The target was a bacterial thioredoxin domain-containing protein, possibly just one domain of it.

Target sequence: MLYYKSYGRQGLKQSAAVGARPLPTWRYRKNPLKKRSQAMAEINWRDSWDSALEEAKKENRRVLLELYMDGCPHCMRLHSETHADAGVVQEVNSKYIPVRLDGRKNMDIVKKFNVTGAPTTLVFEADGQEVQRFPGYYSPADYLKQLEKAG

Starting minibinder: DPNLSPEERRRIVDRAVRDAVGRLEQALRAPPEERRRLFNETARALDPVGPYLTEFQKAILSSRFQDLAQQ

In silico complex, binder last:
């Protein structure tokens, strides 16, 4: 109780009505070098759960959700090593609508799916049904094995 | 317990967090007196593991306690 009494701003306070501030385009562009020969070497992460799910329904694809947090060592390792692996990139981009969300900024999603650790990878059918989850770091080969378990 | 390996301690902490999240979810659906009891019991259960919570775990727990406080 004492540990959590001063948990900062609550939903009752308007902490920052800066919704008019645009995202920096140079930081938000997920593929500024689209014509590079390595465009296929990066997972094409979306940044909105709702948009990813809508796209998945239109394309009849699964959603791959990665929940992470800045400063999380295993999240950084997963992203820099496993998500950068060419085999993983090809599998994810070809079969899934991938979405990567900061859990702190998306606590509603974290609670909705009852995620209790980062990183956590979740797989959903296009209708939103969860079919797989695996928390923690996985090497490229083990990551692909986890995806295979989803069917 | 000072004799726990870091791996054993991590397992215990992670389990405590999962249990706490479950109790706080239960508390959201509980009558006010039981909600208050579950809130207090959960906070006490977390005290010994507090130093070992990850920032992600702190964020999750803080948000869930806040949900109860707003009822």
């Amino acid at each position: 109780m004492l540990y959590y009494k001063s948990y900062g701003r609550q939903g009752l306070k308007q902490s920052a009505a800066v919704g008019a501030r645009p995202l920096p385009t140079w930081r938000y562009r997920k593929n500024p070098l689209k014509k590079r020969s390595q465009a296929m070497a990066e997972i094409n992460w979306r940044d909105s759960w709702d948009s990813a799910l809508e796209e998945a329904k239109k394309e009849n694809r699964r959603v791959l959700l990665e929940l992470y947090m800045d400063g999380c060592p295993h999240c950084m390792r997963l992203h820099s090593e496993t998500h950068a692996d060419a085999g993983v990139v090809q599998e994810v981009n070809s079969k899934y609508i991938p979405v990567r969300l900061d859990g702190r900024k998306n606590m509603d999603i974290v609670k909705k799916f009852n995620v209790t650790g980062a990183p956590t990878t979740l797989v959903f059918e296009a209708d939103g049904q969860e079919v797989q989850r695996f928390p923690g770091y996985y090497s490229p080969a083990d990551y692909l094995k986890q995806l295979e378990k989803a069917g | 317990d000072p004799n726990l390996s870091p791996e054993e301690r991590r397992r215990i902490v992670d389990r405590a967090v999962r249990d706490a999240v479950g109790r706080l979810e239960q508390a959201l659906r509980a009558p006010p007196e039981e909600r208050r009891r579950l809130f207090n019991e959960t906070a006490r259960a977390l005290d010994p593991v507090g130093p070992y919570l990850t920032e992600f775990q702190k964020a999750i727990l803080s948000s869930r306690f806040q949900d109860l406080a707003q009822q």

All structures and binding changes described here were predicted by computer, not measured in the lab.

## Mutant 1: A43I and F56N

A43, in the binder's second helix, had no steady target contact, whereas F56, in the third, lay against the target's M69, G103, V110 and V115 through A118. The mutant was a much poorer predicted binder and could not be placed confidently. A small, polar asparagine probably could not cover this largely nonpolar patch, though A43I may have contributed. The starting design remained the incumbent, the best design so far.

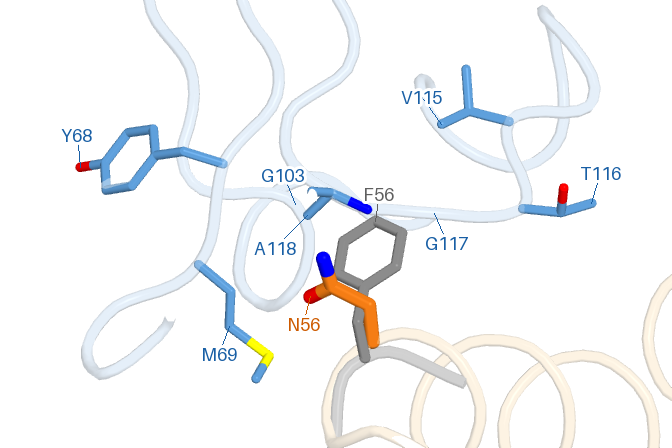
F56N laid onto the earlier pose near target M69 and V115–A118, with the old side chain gray, the new one orange and target residues blue. These views use one predicted model apiece and draw its polar contacts as dashes; the description keeps to bonds found in a majority of the models.

## Mutant 2: F56W

Tryptophan alone replaced the phenylalanine that touched the target's M69, V110 and V115–A118 loop. Predicted binding was weaker, and no reliable pose emerged. Aromatic character was evidently not enough, perhaps because the double ring was too bulky.

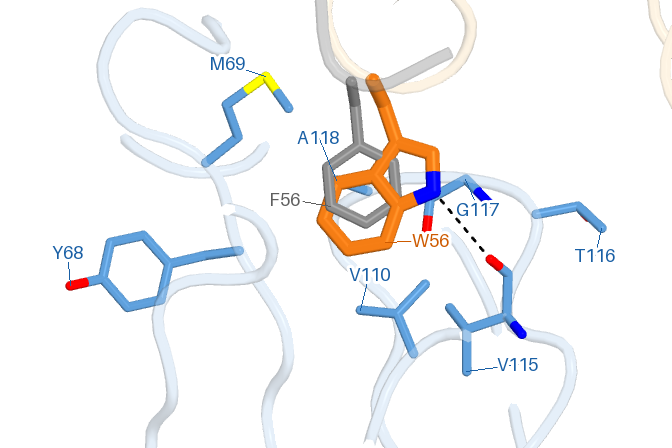
F56W with target M69, V110 and V115–A118.

## Mutant 3: N40L and R64T

N40, in the second helix, made no consistent contact. R64, in the third, rested against target K111 and hydrogen-bonded to its backbone. The pair was predicted to bind far more weakly, with an uncertain placement. Threonine was probably too short to reach that backbone, but the two substitutions were not separated.

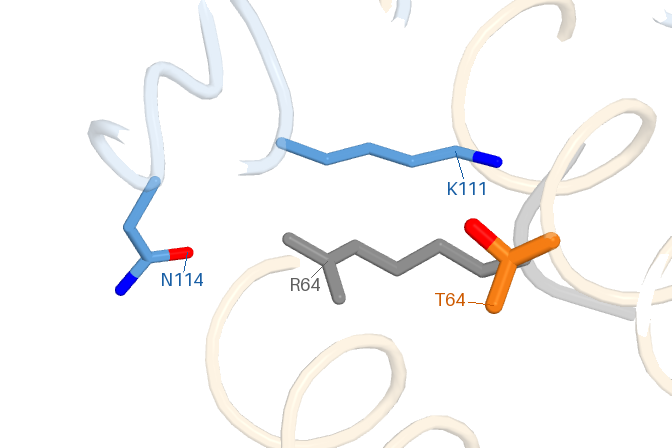
R64T with target K111 and N114.

## Mutant 4: N40A and F56E

These substitutions changed the noncontacting N40 and the F56 ring that covered target M69, V110 and their neighbors. A much poorer predicted binder resulted, without a trustworthy pose. Burying a charged glutamate against nonpolar groups is costly and was the likelier cause, although N40A was never tested alone.

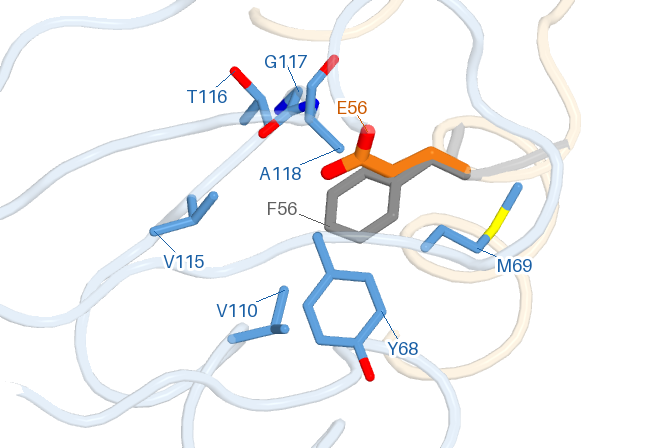
F56E laid onto the earlier pose near target M69, V110 and V115–A118.

## Mutant 5: V13A

V13 sat in the first helix with no steady target contact. Predicted binding was essentially unchanged. The pose shifted, but alanine made no lasting contact either, and the substitution was not kept.

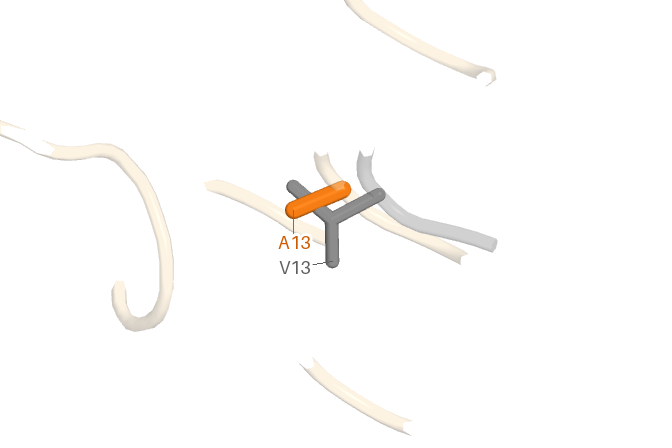
V13A, with no target residue close enough to draw.

## Mutant 6: S63Q

S63, in the third helix, nestled against target M107 and hydrogen-bonded to K111. With glutamine, the design was predicted to bind much more weakly and had no dependable pose. Glutamine can also form hydrogen bonds, so its extra length may have been the problem at this close approach.

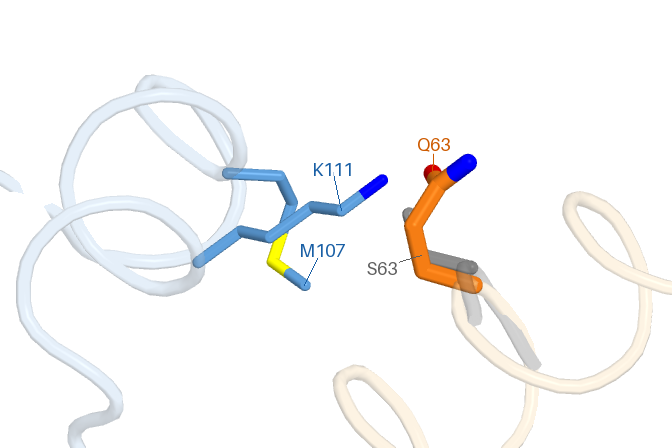
S63Q with target M107 and K111.

## Mutant 7: R18A and L53E

R18, in the first helix, leaned on target T116, while the binder's loop residue L53 had no regular contact. This mutant was a far poorer predicted binder and could not be positioned with confidence. Either the lost arginine contact or a new charge shortly before F56 could have been responsible.

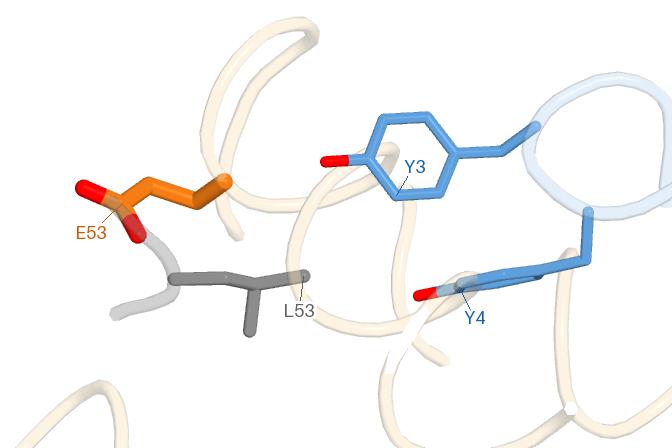
L53E laid onto the earlier pose near target Y3 and Y4.

## Mutant 8: S63V

Valine replaced the serine that touched target M107 and hydrogen-bonded to K111. The design was predicted to bind more weakly. In a shifted pose, V63 lay against both residues without the hydrogen bond, while binder E25 gained one to target N114. Nonpolar contact apparently could not fully replace the serine hydroxyl.

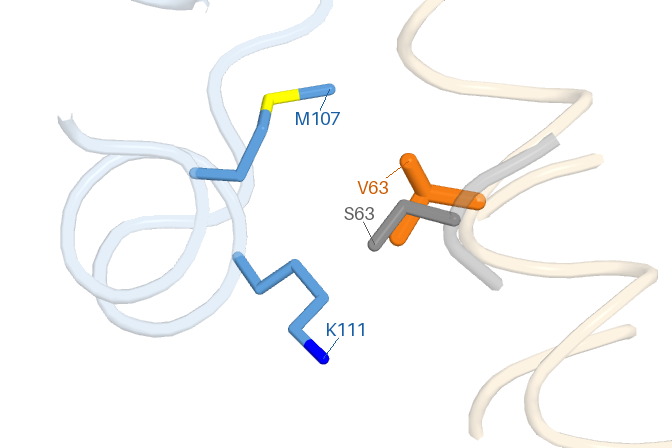
S63V with target M107 and K111.

## Mutant 9: F56Y

This substitution added a hydroxyl to the ring seated against target M69 and V115–A118. Predicted binding became much weaker, and the placement was unreliable. The site probably had neither room nor a partner for the hydroxyl. Together with F56W, this suggested a close fit to phenylalanine itself.

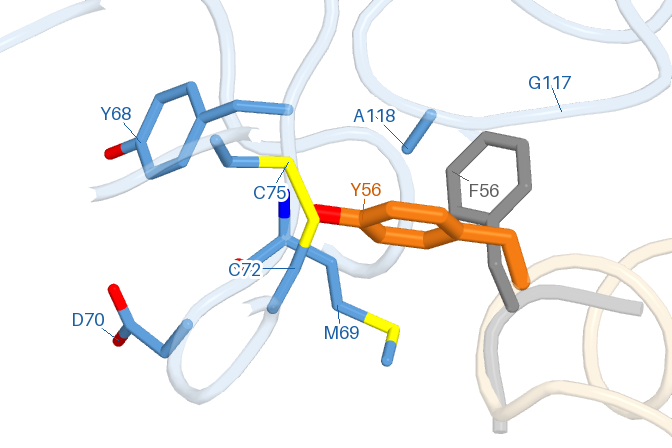
F56Y laid onto the earlier pose near target Y68, M69, D70, C72, C75, G117 and A118.

## Mutant 10: Q70A

Q70, near the end of the third helix, had no steady partner on the target. The mutant was neither a better nor a poorer predicted binder. Alanine found no partner either, and the incumbent stayed.

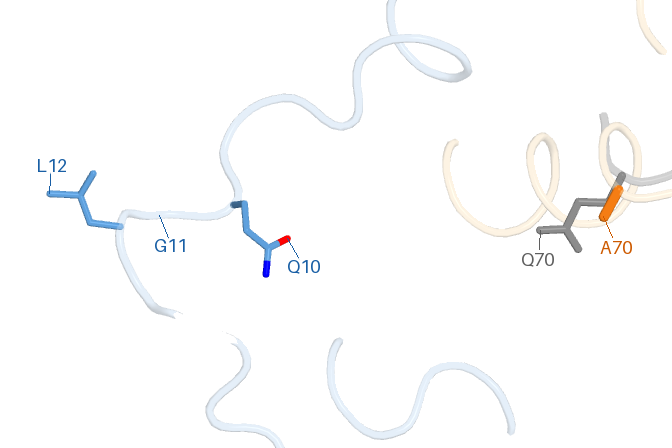
Q70A with target Q10, G11 and L12.

## Mutant 11: D67Y

D67, in the third helix, formed a salt bridge with target K111. The tyrosine mutant was predicted to bind far more weakly and lacked a credible pose. Losing the negative charge was a likely cause, though the ring's bulk could also have interfered.

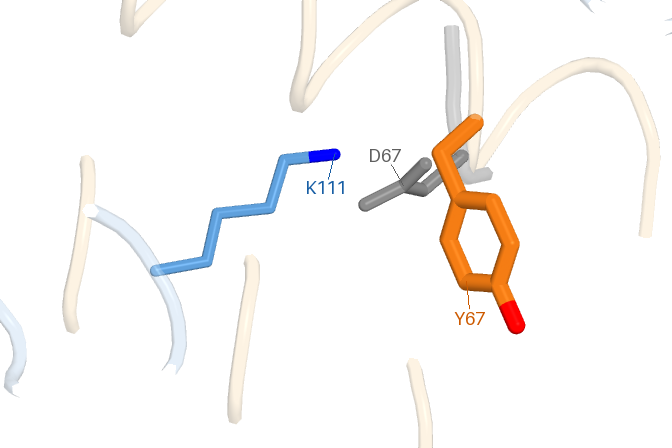
D67Y laid onto the earlier pose beside target K111.

## Mutant 12: S63G

Glycine removed the side chain that met target M107 and K111. This gave a much poorer predicted binder, with no convincing placement. Glycine offers no hydroxyl and tends to destabilize helices. With longer, nonpolar and absent side chains all faring worse, position 63 seemed to need something both small and polar.

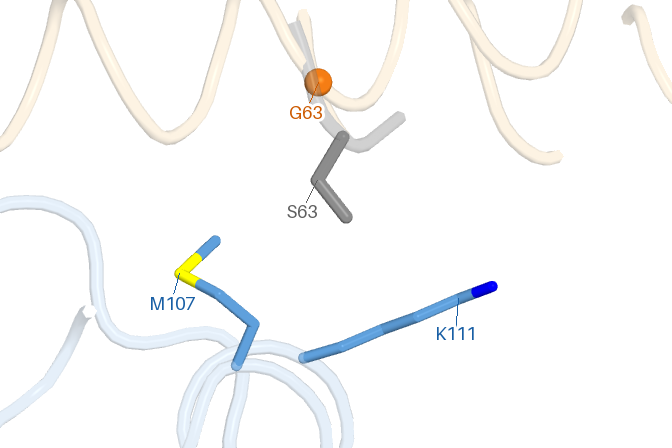
S63G with target M107 and K111.

## Mutant 13: E25Q and A43K

E25, in the first helix, only grazed target N114, and A43 had no steady contact. The mutant was a better predicted binder and became the incumbent, carrying both substitutions forward. The pose shifted and Q25 hydrogen-bonded to N114, while K43 stayed out of regular contact. An amide can both donate and accept hydrogen bonds, which may have suited the asparagine, but neither substitution could be credited alone.

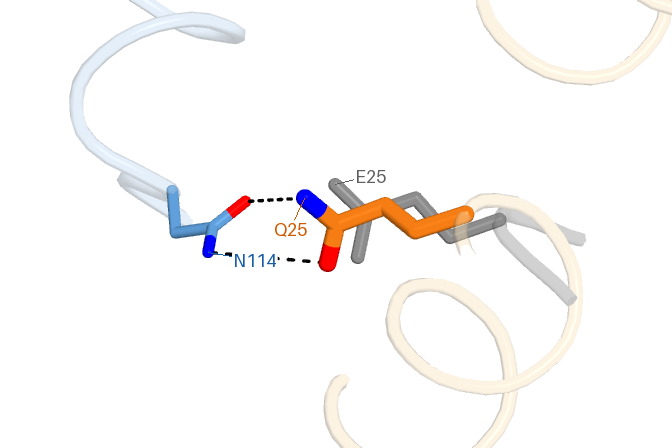
E25Q with target N114.

## Mutant 14: K58R

K58 lay in the third helix without a consistent target contact. Against the new incumbent, predicted binding hardly changed. Arginine preserved the charge and added no contact, and it was not retained.

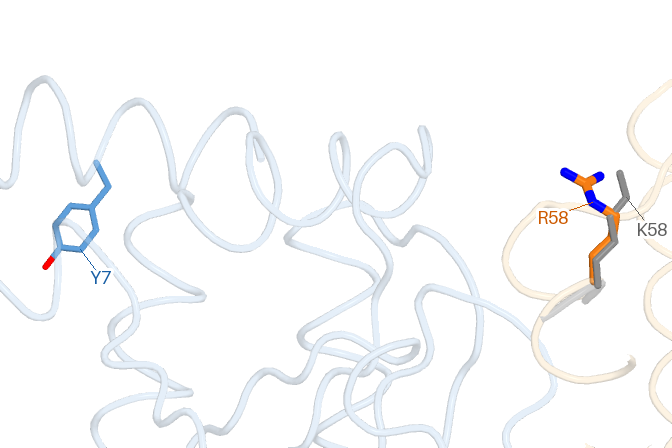
K58R with target Y7.

## Mutant 15: A59M

A59, in the third helix, just brushed target R104 and M107. The methionine mutant was predicted to bind more tightly and took over as incumbent. M59 settled against G103, R104 and M107 on the target helix, although binder I60 lost its contact with target V110. The long, flexible, nonpolar side chain probably filled space that alanine had left empty.

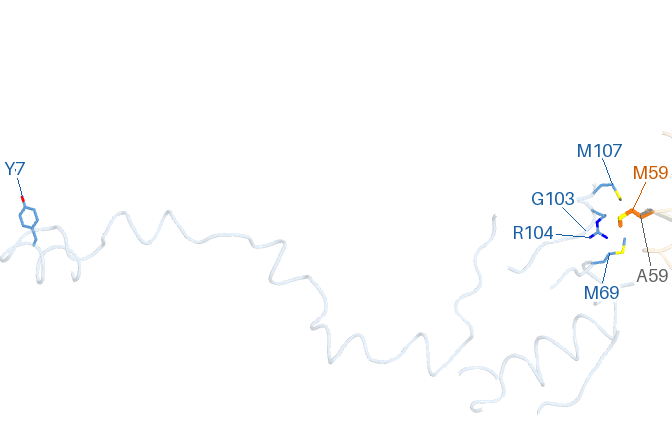
A59M with target M69, G103, R104 and M107.

## Mutant 16: A45E

A45, in the second helix, did not engage the target steadily. The mutant was predicted to bind about as well as the incumbent. Glutamate made no lasting contact either and was not adopted.

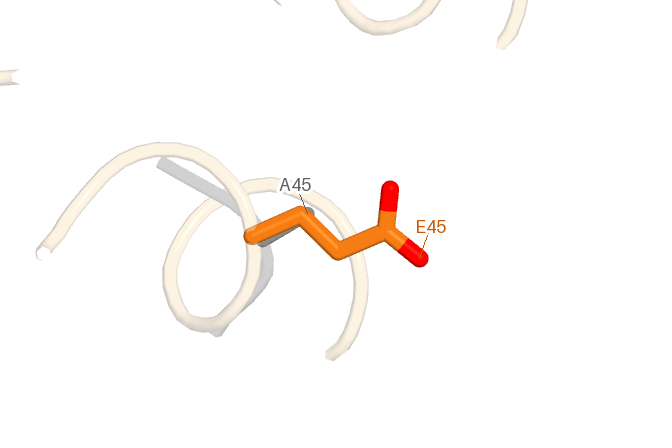
A45E, with no target residue close enough to draw.

## Mutant 17: I60V

I60, in the third helix, rested on target T116 in the incumbent. Shortening it to valine produced a better predicted binder, and the substitution was kept. V60 only skimmed target V110 and V115, and binder R18 lost its contact with T116. The contacts did not explain the gain, though a smaller residue may have let its neighbors seat more comfortably.

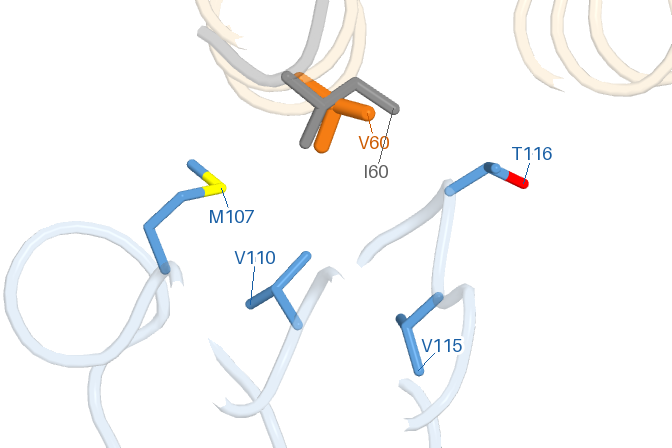
I60V with target M107, V110, V115 and T116.

## Mutant 18: S62R

S62, in the third helix, had no steady target contact. Predicted binding stayed about level. Arginine made no regular contact either, so this position probably faced away from the target, and the incumbent was unchanged.

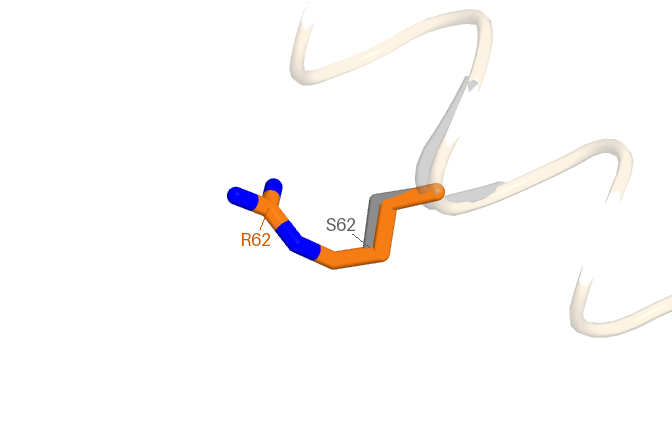
S62R, with no target residue close enough to draw.

## Mutant 19: Q70S

Serine replaced the noncontacting Q70 near the binder's C-terminus. The mutant was comparable to the incumbent as a predicted binder and was not kept. Like alanine, serine formed no steady contact, suggesting that this side chain mattered little.

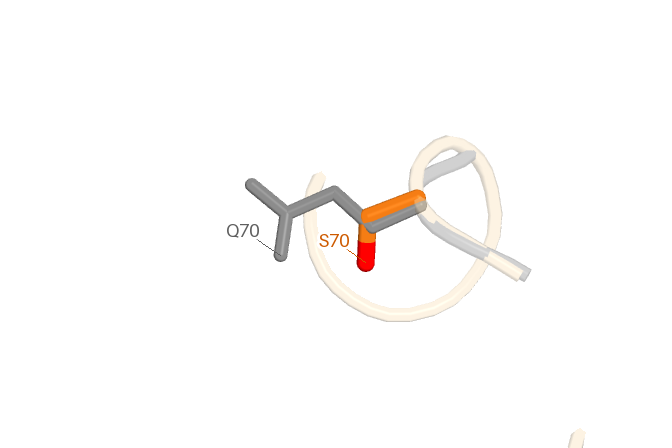
Q70S, with the old binder laid onto the new pose and no target residue close enough to draw.

## What the target favored

The best design carried E25Q, A43K, A59M and I60V. It was a far better predicted binder than the starting design, with a confidently modelled interface.

Final sequence: DPNLSPEERRRIVDRAVRDAVGRLQQALRAPPEERRRLFNETKRALDPVGPYLTEFQKMVLSSRFQDLAQQ

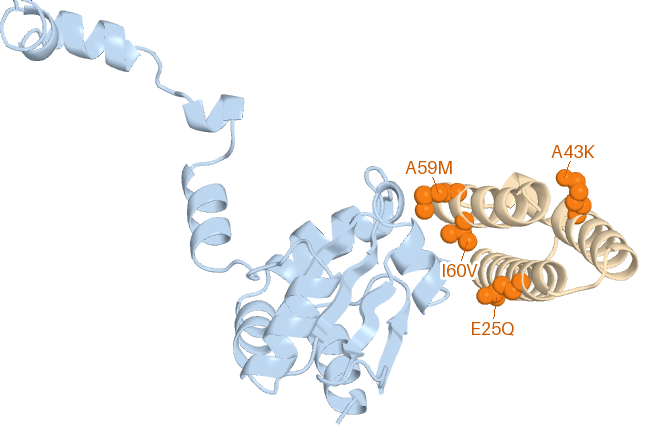
The final complex, with the target pale blue, the binder pale orange and the substituted side chains as orange spheres.

The predictions favored an interface carried by the binder's third helix, supported by V21 of the first helix against target T116. Position 56 called for phenylalanine, covering target M69, V110 and V115–A118. Position 59 did better with methionine than alanine, reaching target M69, G103, R104 and M107, and beside it valine was preferred to isoleucine at 60. Q25 and K43 helped as a pair, although the hydrogen bond from Q25 to target N114 was not among the final design's steady contacts.

Target K111 organized the polar side of the interface. The favored arrangement was a small hydroxyl-bearing residue at binder position 63 and an acid at 67 for the salt bridge, probably with a long donor such as arginine at 64 to reach the lysine's backbone.

The predictions argued against larger or more polar residues at 56, glutamine, valine or glycine at 63, and trading the charge at 67 for an aromatic ring. The substitutions tried at 13, 45, 58, 62 and 70 made little difference, so the favored course was to preserve F56 and the partners of target K111 while refining the nonpolar fit between them.